Biochemist: The site centres on a phenylalanine in one of the target's helices, with a leucine beside it and acidic residues nearby. The target is a DUF4364 family protein from unclassified Lachnospiraceae: MNYNSDTLYKLMILYMLKSAAEPLTLIQISTFFVEKEYTDFLKIQGHVKALEDQNFLAVKENHNKTLISITEEGMESLQYFLGDISSEIKCDIQEYLKVNSTELRREASIVSDYYKNQYGEYEAILWAKDRDTELCTIKMTVPSEKMAAAICDNWQEKNQEIYQFLTENLF

The starting design is a 70-residue minibinder: MKKPEDMTPEEAAKEVAELLKKIKHAKDAEEAAYYAKIFLDIFNYHEKEFSNDGVQFAQMFFKKGLARFQ

Predicted starting complex, target first:
């Protein structure tokens, strides 16, 4: 029955989040399952929602990103069922995280959002982090939501160039 | 297979996932282009019914699957 596979996939999501050094995006989690052909994106999205409803993981949505981390309750649940995950699956997860560590860390470390301020303008906030250390925070006030969204989208692609420009000109 | 306009959003999402697999496993550019056209017809019709993460995921894997042939 598919019910046992669904339970295993939920445990695998918790294991991946516990094993990661930083929060993971829904796309990063889904990529593992889809590339290994365990299941599809819709199933993983549903499992993340079910785990969030059980308070086993926390979901934070920023502009165009869904960041996911494991909770204390999720860690306790995983610990109890850790033996139900085969060593082969654990190895696959660890290898995925290791091989992709730089890119996974970069994507989780590069965050942006925007919101409307009390004056009716839009503030775009761009963060670059290295683990727990904030390297750079840029706040830009712009007159339209479209501009704020565009700045946030470009930050995902251009953050390295921008940070390099700042360091080259301010150091 | 149903026309895109005759699919429910759930049917469309499932077909999109299957087409991404077929593009990934395509033997040559001609086969990949065949599945890519069907993917685009369904995806463009139903895109607004998908989550933002689902749209980004599908676009990423579509691009990655075709990159093997260019």
């Amino acid at each position: 029955m598919n019910y046992n596979s669904d339970t295993l996939y939920k445990l695998m999501i918790l294991y991946m989040l516990k094993s990661a050094a930083e929060p993971l995006t829904l796309i990063q989690i889904s990529t593992f399952f889809v590339e290994k052909e365990y299941t599809d994106f819709l199933k993983i999205q549903g499992h993340v929602k079910a785990l969030e409803d059980q308070n086993f993981l926390a979901v934070k949505e920023n502009h165009n990103k869904t960041l996911i981390s494991i909770t204390e309750e999720g860690m306790e649940s995983l610990q109890y069922f850790l033996g139900d995950i085969s060593s082969e699956i654990k190895c696959d997860i660890q290898e995925y995280l290791k091989v992709n560590s730089t890119e996974l860390r970069r994507e989780a470390s590069i965050v942006s959002d925007y919101y409307k301020n009390q004056y009716g303008e839009y503030e775009a906030i761009l963060w670059a982090k290295d683990r727990d250390t904030e390297l750079c925070t840029i706040k830009m006030t712009v007159p339209s939501e479209k501009m704020a969204a565009a700045i946030c989208d470009n930050w995902q692609e251009k953050n390295q160039e921008i940070y390099q420009f700042l360091t080259e000109n301010l150091f | 297979m149903k026309k895109p306009e005759d699919m429910t959003p759930e049917e469309a999402a499932k077909e999109v996932a299957e087409l991404l697999k077929k593009i990934k496993h395509a033997k040559d550019a001609e086969e990949a282009a065949y599945y890519a056209k069907i993917f685009l017809d369904i995806f463009n019709y139903h895109e607004k019914e998908f989550s933002n993460d689902g749209v980004q995921f599908a676009q990423m894997f579509f691009k990655k699957g075709l990159a093997r042939f260019q």

Structural biologist: Every structure and binding effect here is a computer prediction, not a measurement. Each mutant changes the binder and is compared with the baseline, the best design up to that point.

Biochemist: Take Ala17Leu + Asp53Asn. Ala17, in the first helix, makes no lasting contact, while Asp53, in the third, rests against target Leu26 and hydrogen-bonds to Thr66. Does this mutant hold onto the target as well as before?

Structural biologist: No, it is predicted to hold on less well, so the baseline stands. Asn53 keeps the same partners. Leu17 reaches target Asp40 and Leu42, but binder Ala13 loses touch with Leu42. Either a greasy group beside an aspartate or the lost charge at 53 could be responsible.

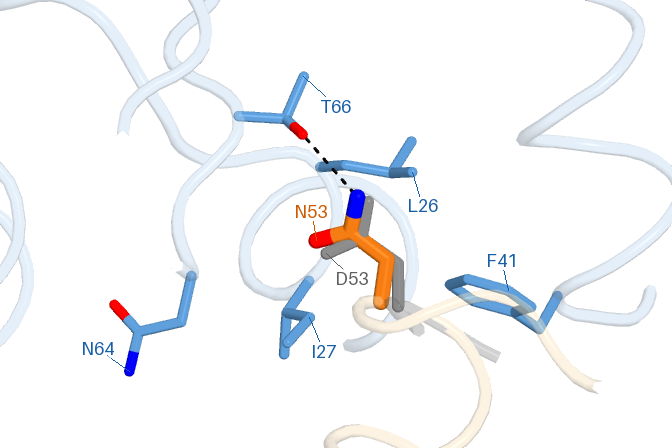
Asp53Asn near target Leu26, Ile27, Phe41, Asn64 and Thr66, with the old side chain gray, the new one orange and the target's residues blue. The close-ups each come from a single predicted structure, whose polar contacts are dashed; some don't hold up in repeat predictions, and the text doesn't count them.

Biochemist: Could Ala17Gln, at that same unengaged alanine, weaken the interaction?

Structural biologist: Unlikely; it is predicted to strengthen it, and this becomes the baseline. Gln17 lies against target Leu42. Binder Lys24 also gains a hydrogen bond to the backbone of target Val34, and binder Asp53 meets target Phe41. Glutamine probably has the length to reach the leucine while its polar tip stays comfortable in water.

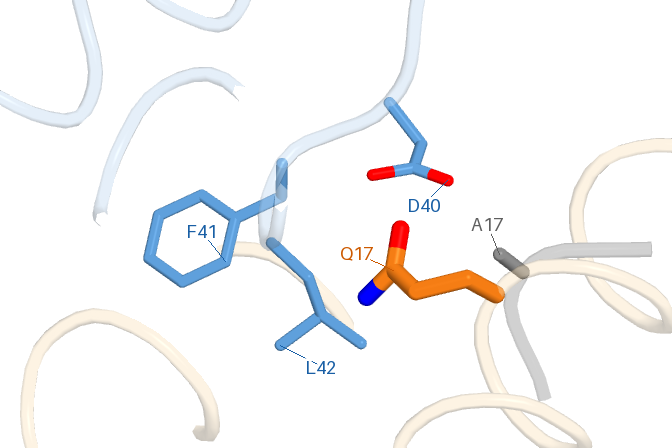
Ala17Gln with target Asp40, Phe41 and Leu42.

Biochemist: Phe57, in the third helix, sits against target Ser30, Val34 and Phe41. Is Phe57Ile something I'd regret ordering?

Structural biologist: Probably; predicted binding gets worse. Ile57 keeps Ser30 and Phe41 but misses Val34, and binder Lys24 loses its bond to that valine's backbone. Binder Asp53 and Met60 pick up target Ile27 and Thr31, respectively, apparently without making up for the broad ring.

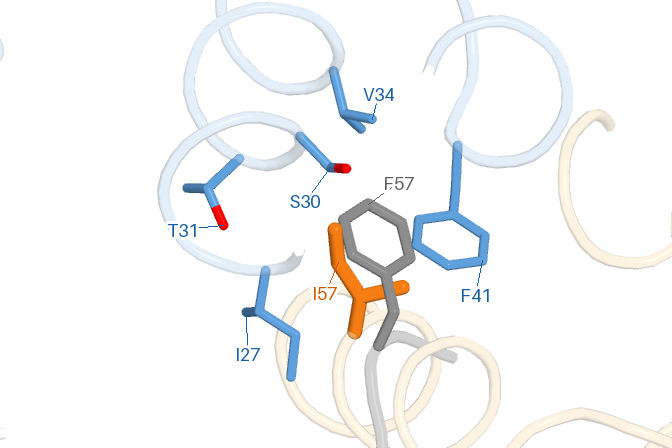
Phe57Ile among target Ile27, Ser30, Thr31, Val34 and Phe41.

Biochemist: In His25Lys + Gln56Val, the first-helix histidine starts out hydrogen-bonded to target Glu37, and the third-helix glutamine leans on target Ile27. Does this mutant hold on as well?

Structural biologist: No, the model has it holding less well. Val56 still meets Ile27, but Lys25 only grazes Glu37, despite their opposite charges. Losing the histidine's hydrogen bond is a plausible cost, though the valine may share the blame.

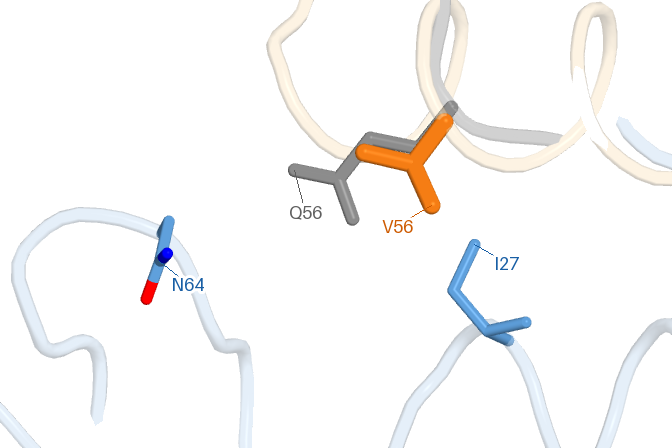
Gln56Val beside target Ile27 and Asn64.

Biochemist: Lys24, in the first helix, forms a salt bridge with target Glu37 and hydrogen-bonds to the backbone of Val34 and Glu35. Could Lys24Arg weaken the interaction?

Structural biologist: Unlikely; the prediction is stronger binding, so Arg24 joins Gln17 in the baseline. It keeps the salt bridge and gives up the backbone bonds, so the contacts alone don't explain the gain. Perhaps its flat guanidinium group pairs better with the carboxylate.

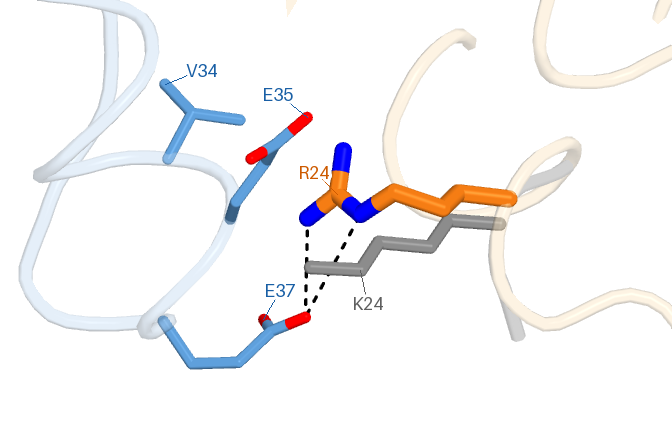
Lys24Arg with target Val34, Glu35 and Glu37.

Biochemist: Lys21, a helical turn earlier, just brushes target Glu37. Would I regret ordering Lys21Arg?

Structural biologist: Not really; predicted binding is about the same, and the baseline keeps its lysine. Arg21 finds no stable partner, which suggests the original contact contributes little.

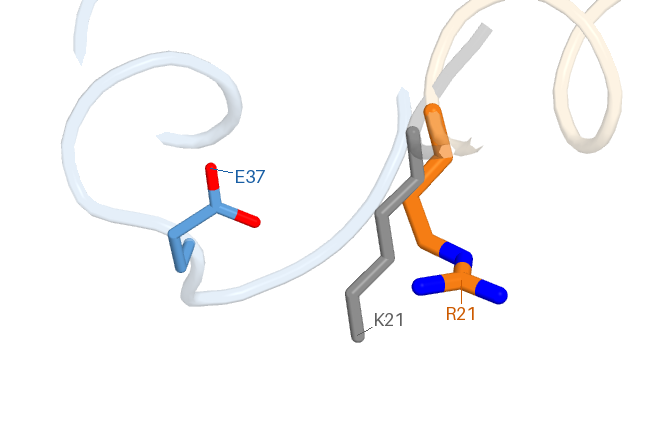
Lys21Arg near target Glu37.

Biochemist: Gln17Leu + Arg24Asn replaces the glutamine on target Leu42 and the arginine paired with target Glu37. Does that mutant still hold on as well?

Structural biologist: No, its predicted hold is far weaker. Asn24, short and neutral, no longer engages the target. Leu17 touches target Asp40, Phe41 and Leu42, while binder Ala13 again loses Leu42. The missing salt bridge is a likely cause, but both mutants containing Leu17 fare poorly, and neither isolates it.

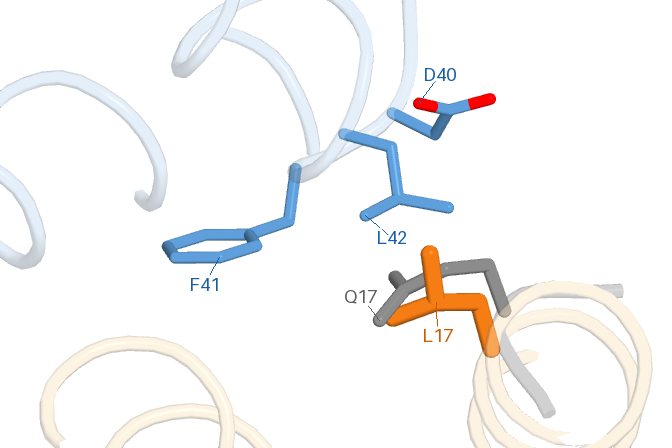
Gln17Leu against target Asp40, Phe41 and Leu42.

Biochemist: Lys14, in the first helix, skims target Leu42, and Ala58, in the third, has no regular partner on the target. Could Lys14Glu + Ala58Ser weaken the interaction?

Structural biologist: Unlikely; modelled binding improves, and both changes enter the baseline. Glu14 settles against Leu42, presumably through the hydrocarbon part of its side chain, while Ser58 stays out of contact. That points toward Glu14, but an indirect effect of the serine can't be excluded.

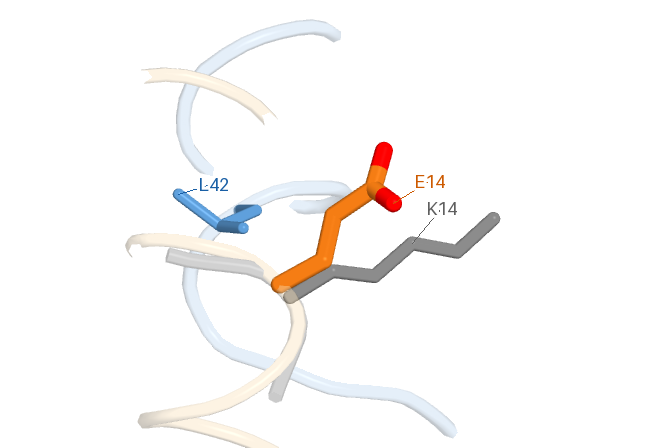
Lys14Glu beside target Leu42.

Biochemist: Met60, in the third helix, lies against target Ile27. Is Met60Phe an order I'd regret?

Structural biologist: Very probably; computed binding gets much worse. Phe60 fails to settle on the target, and binder Asp53 loses target Phe41. A flexible methionine can likely mould itself around the isoleucine where a rigid ring cannot.

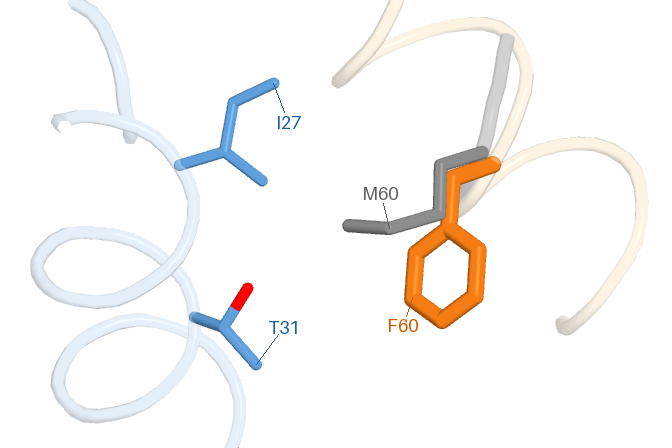
Met60Phe near target Ile27 and Thr31.

Biochemist: In this baseline, Phe57 spans target Ile27, Ser30, Val34 and Phe41. Does the Phe57Val mutant hold on as well?

Structural biologist: No, it is expected to hold far less well. Val57 reaches only Phe41, and binder Met60 loses target Ile27. Binder Asp53 now touches Ile27 and binder Gln17 touches target Asp40, to little apparent benefit. As with isoleucine, a smaller branched side chain seems unable to fill the ring's space.

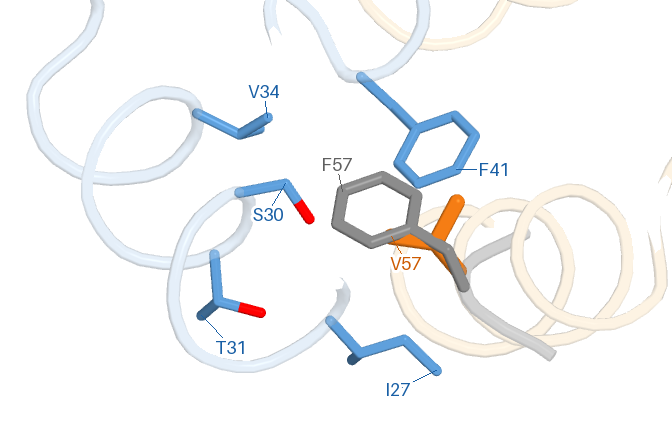
Phe57Val among target Ile27, Ser30, Thr31, Val34 and Phe41.

Biochemist: Binder Lys64, in the third helix, makes a salt bridge with target Glu35. Could Lys64Phe weaken the interaction?

Structural biologist: Yes, it is predicted to weaken it greatly. Phe64 finds nothing to hold, and binder Asp53 slips off target Phe41. An uncharged ring cannot replace the ion pair, which probably explains the drop.

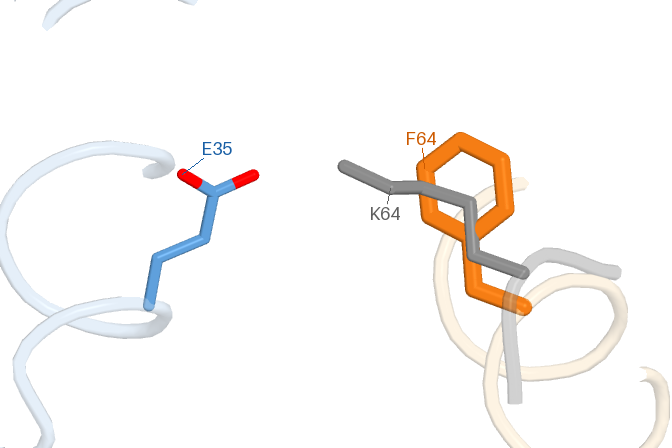
Lys64Phe near target Glu35.

Biochemist: Lys21 still only brushes target Glu37. Would I regret Lys21Arg on the present baseline?

Structural biologist: Not really; predicted binding is again essentially unchanged, and the lysine stays. Arg21 remains unengaged, so being near an acid is apparently not enough.

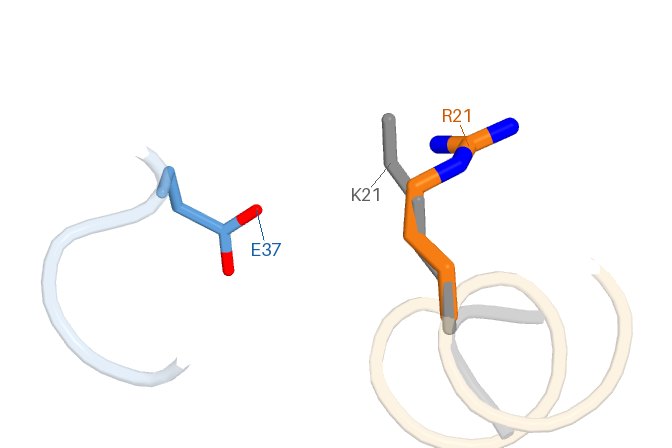
Lys21Arg with target Glu37.

Biochemist: Ala12, in the first helix, is clear of the target, while Phe61, in the third, covers target Thr31, Val34 and Glu35. Does Ala12Gly + Phe61His hold on as well?

Structural biologist: Yes, about as well in the model, so the baseline is retained. Gly12 stays out of contact. His61 loses Val34 but still lies against Thr31 and Glu35, and adds a hydrogen bond to Thr31.

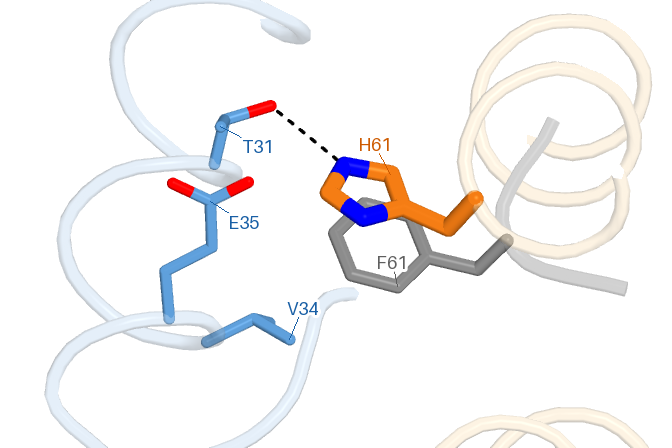
Phe61His with target Thr31, Val34 and Glu35.

Biochemist: Could Phe61His alone, replacing that same ring, weaken the interaction?

Structural biologist: Unlikely; it is predicted to stay similar, and the baseline keeps Phe61. His61 makes the same contacts as in the double mutant, so the hydrogen bond may offset the lost hydrophobic surface. Binder Asp53 loses target Phe41 here too, suggesting that this contact is dispensable.

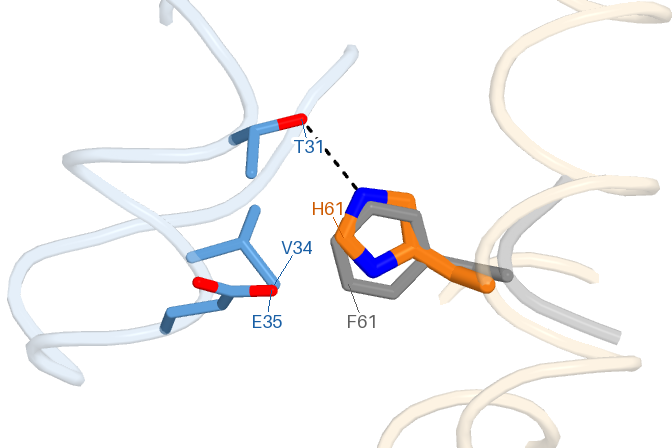
Phe61His on its own beside target Thr31, Val34 and Glu35.

Biochemist: Is Lys64Val, at the lysine paired with target Glu35, something I'd regret ordering?

Structural biologist: Very probably; predicted binding falls sharply. Val64 has no lasting contact, and the binder shifts its position on the target. With both a large and a small hydrophobic replacement faring badly, the lysine's charge and reach look like what matters.

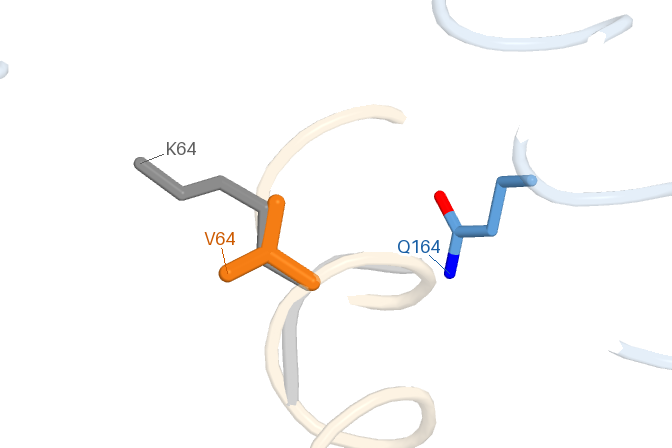
Lys64Val, with the old binder laid onto the new pose and target Gln164 drawn.

Biochemist: His25 hydrogen-bonds to target Glu37. Does the His25Glu mutant hold on as well as before?

Structural biologist: No, it is predicted to hold less well, and the baseline stands. Glu25 puts a negative charge close to Glu37, and binder Arg24 loses its salt bridge there. Repulsion probably disturbs both interactions.

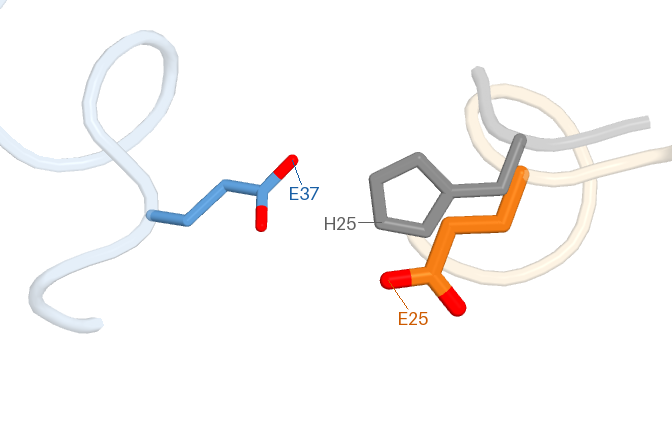
His25Glu next to target Glu37.

Biochemist: Which design comes out best, and what does this target want from a binder?

Structural biologist: The best carries Lys14Glu + Ala17Gln + Lys24Arg + Ala58Ser. It is predicted to bind far better than the start, with a confidently modelled interface: MKKPEDMTPEEAAEEVQELLKKIRHAKDAEEAAYYAKIFLDIFNYHEKEFSNDGVQFSQMFFKKGLARFQ

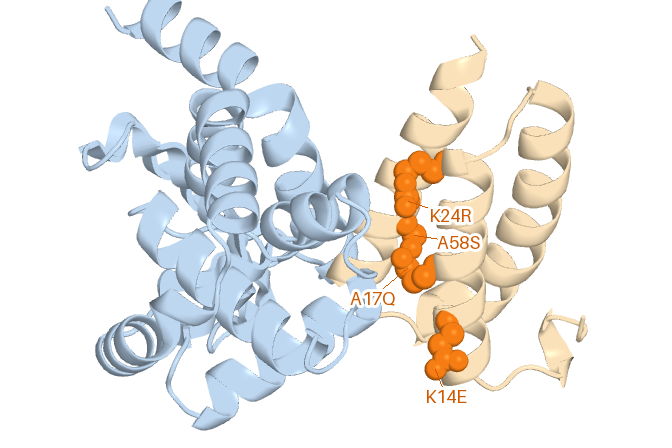
The whole final complex, with the target pale blue, the binder pale orange and side chains that differ from the start as orange spheres.

Structural biologist: The predictions favor a hydrophobic centre flanked by partners for the target's acids. The centre wants a large ring at binder 57, over target Ile27, Ser30, Val34 and Phe41, and flexible Met60 against Ile27. Binder 61 accepts phenylalanine or histidine. Target Glu35 wants a long positive side chain, binder Lys64, while target Glu37 is best served by binder Arg24 and His25.

Around target Leu42, the favored design places Ala13, Glu14 and Gln17, with glutamine the one gain isolated there. Binder Ser51, Asn52, Asp53 and Gln56 add hydrogen bonds to target Gln45, the His63 backbone, Thr66 and the Asn64 backbone, respectively, though none is tested alone. The predictions argue against shrinking binder 57, putting phenylalanine at 60, trading either salt bridge for a neutral side chain, or placing an acid beside target Glu37.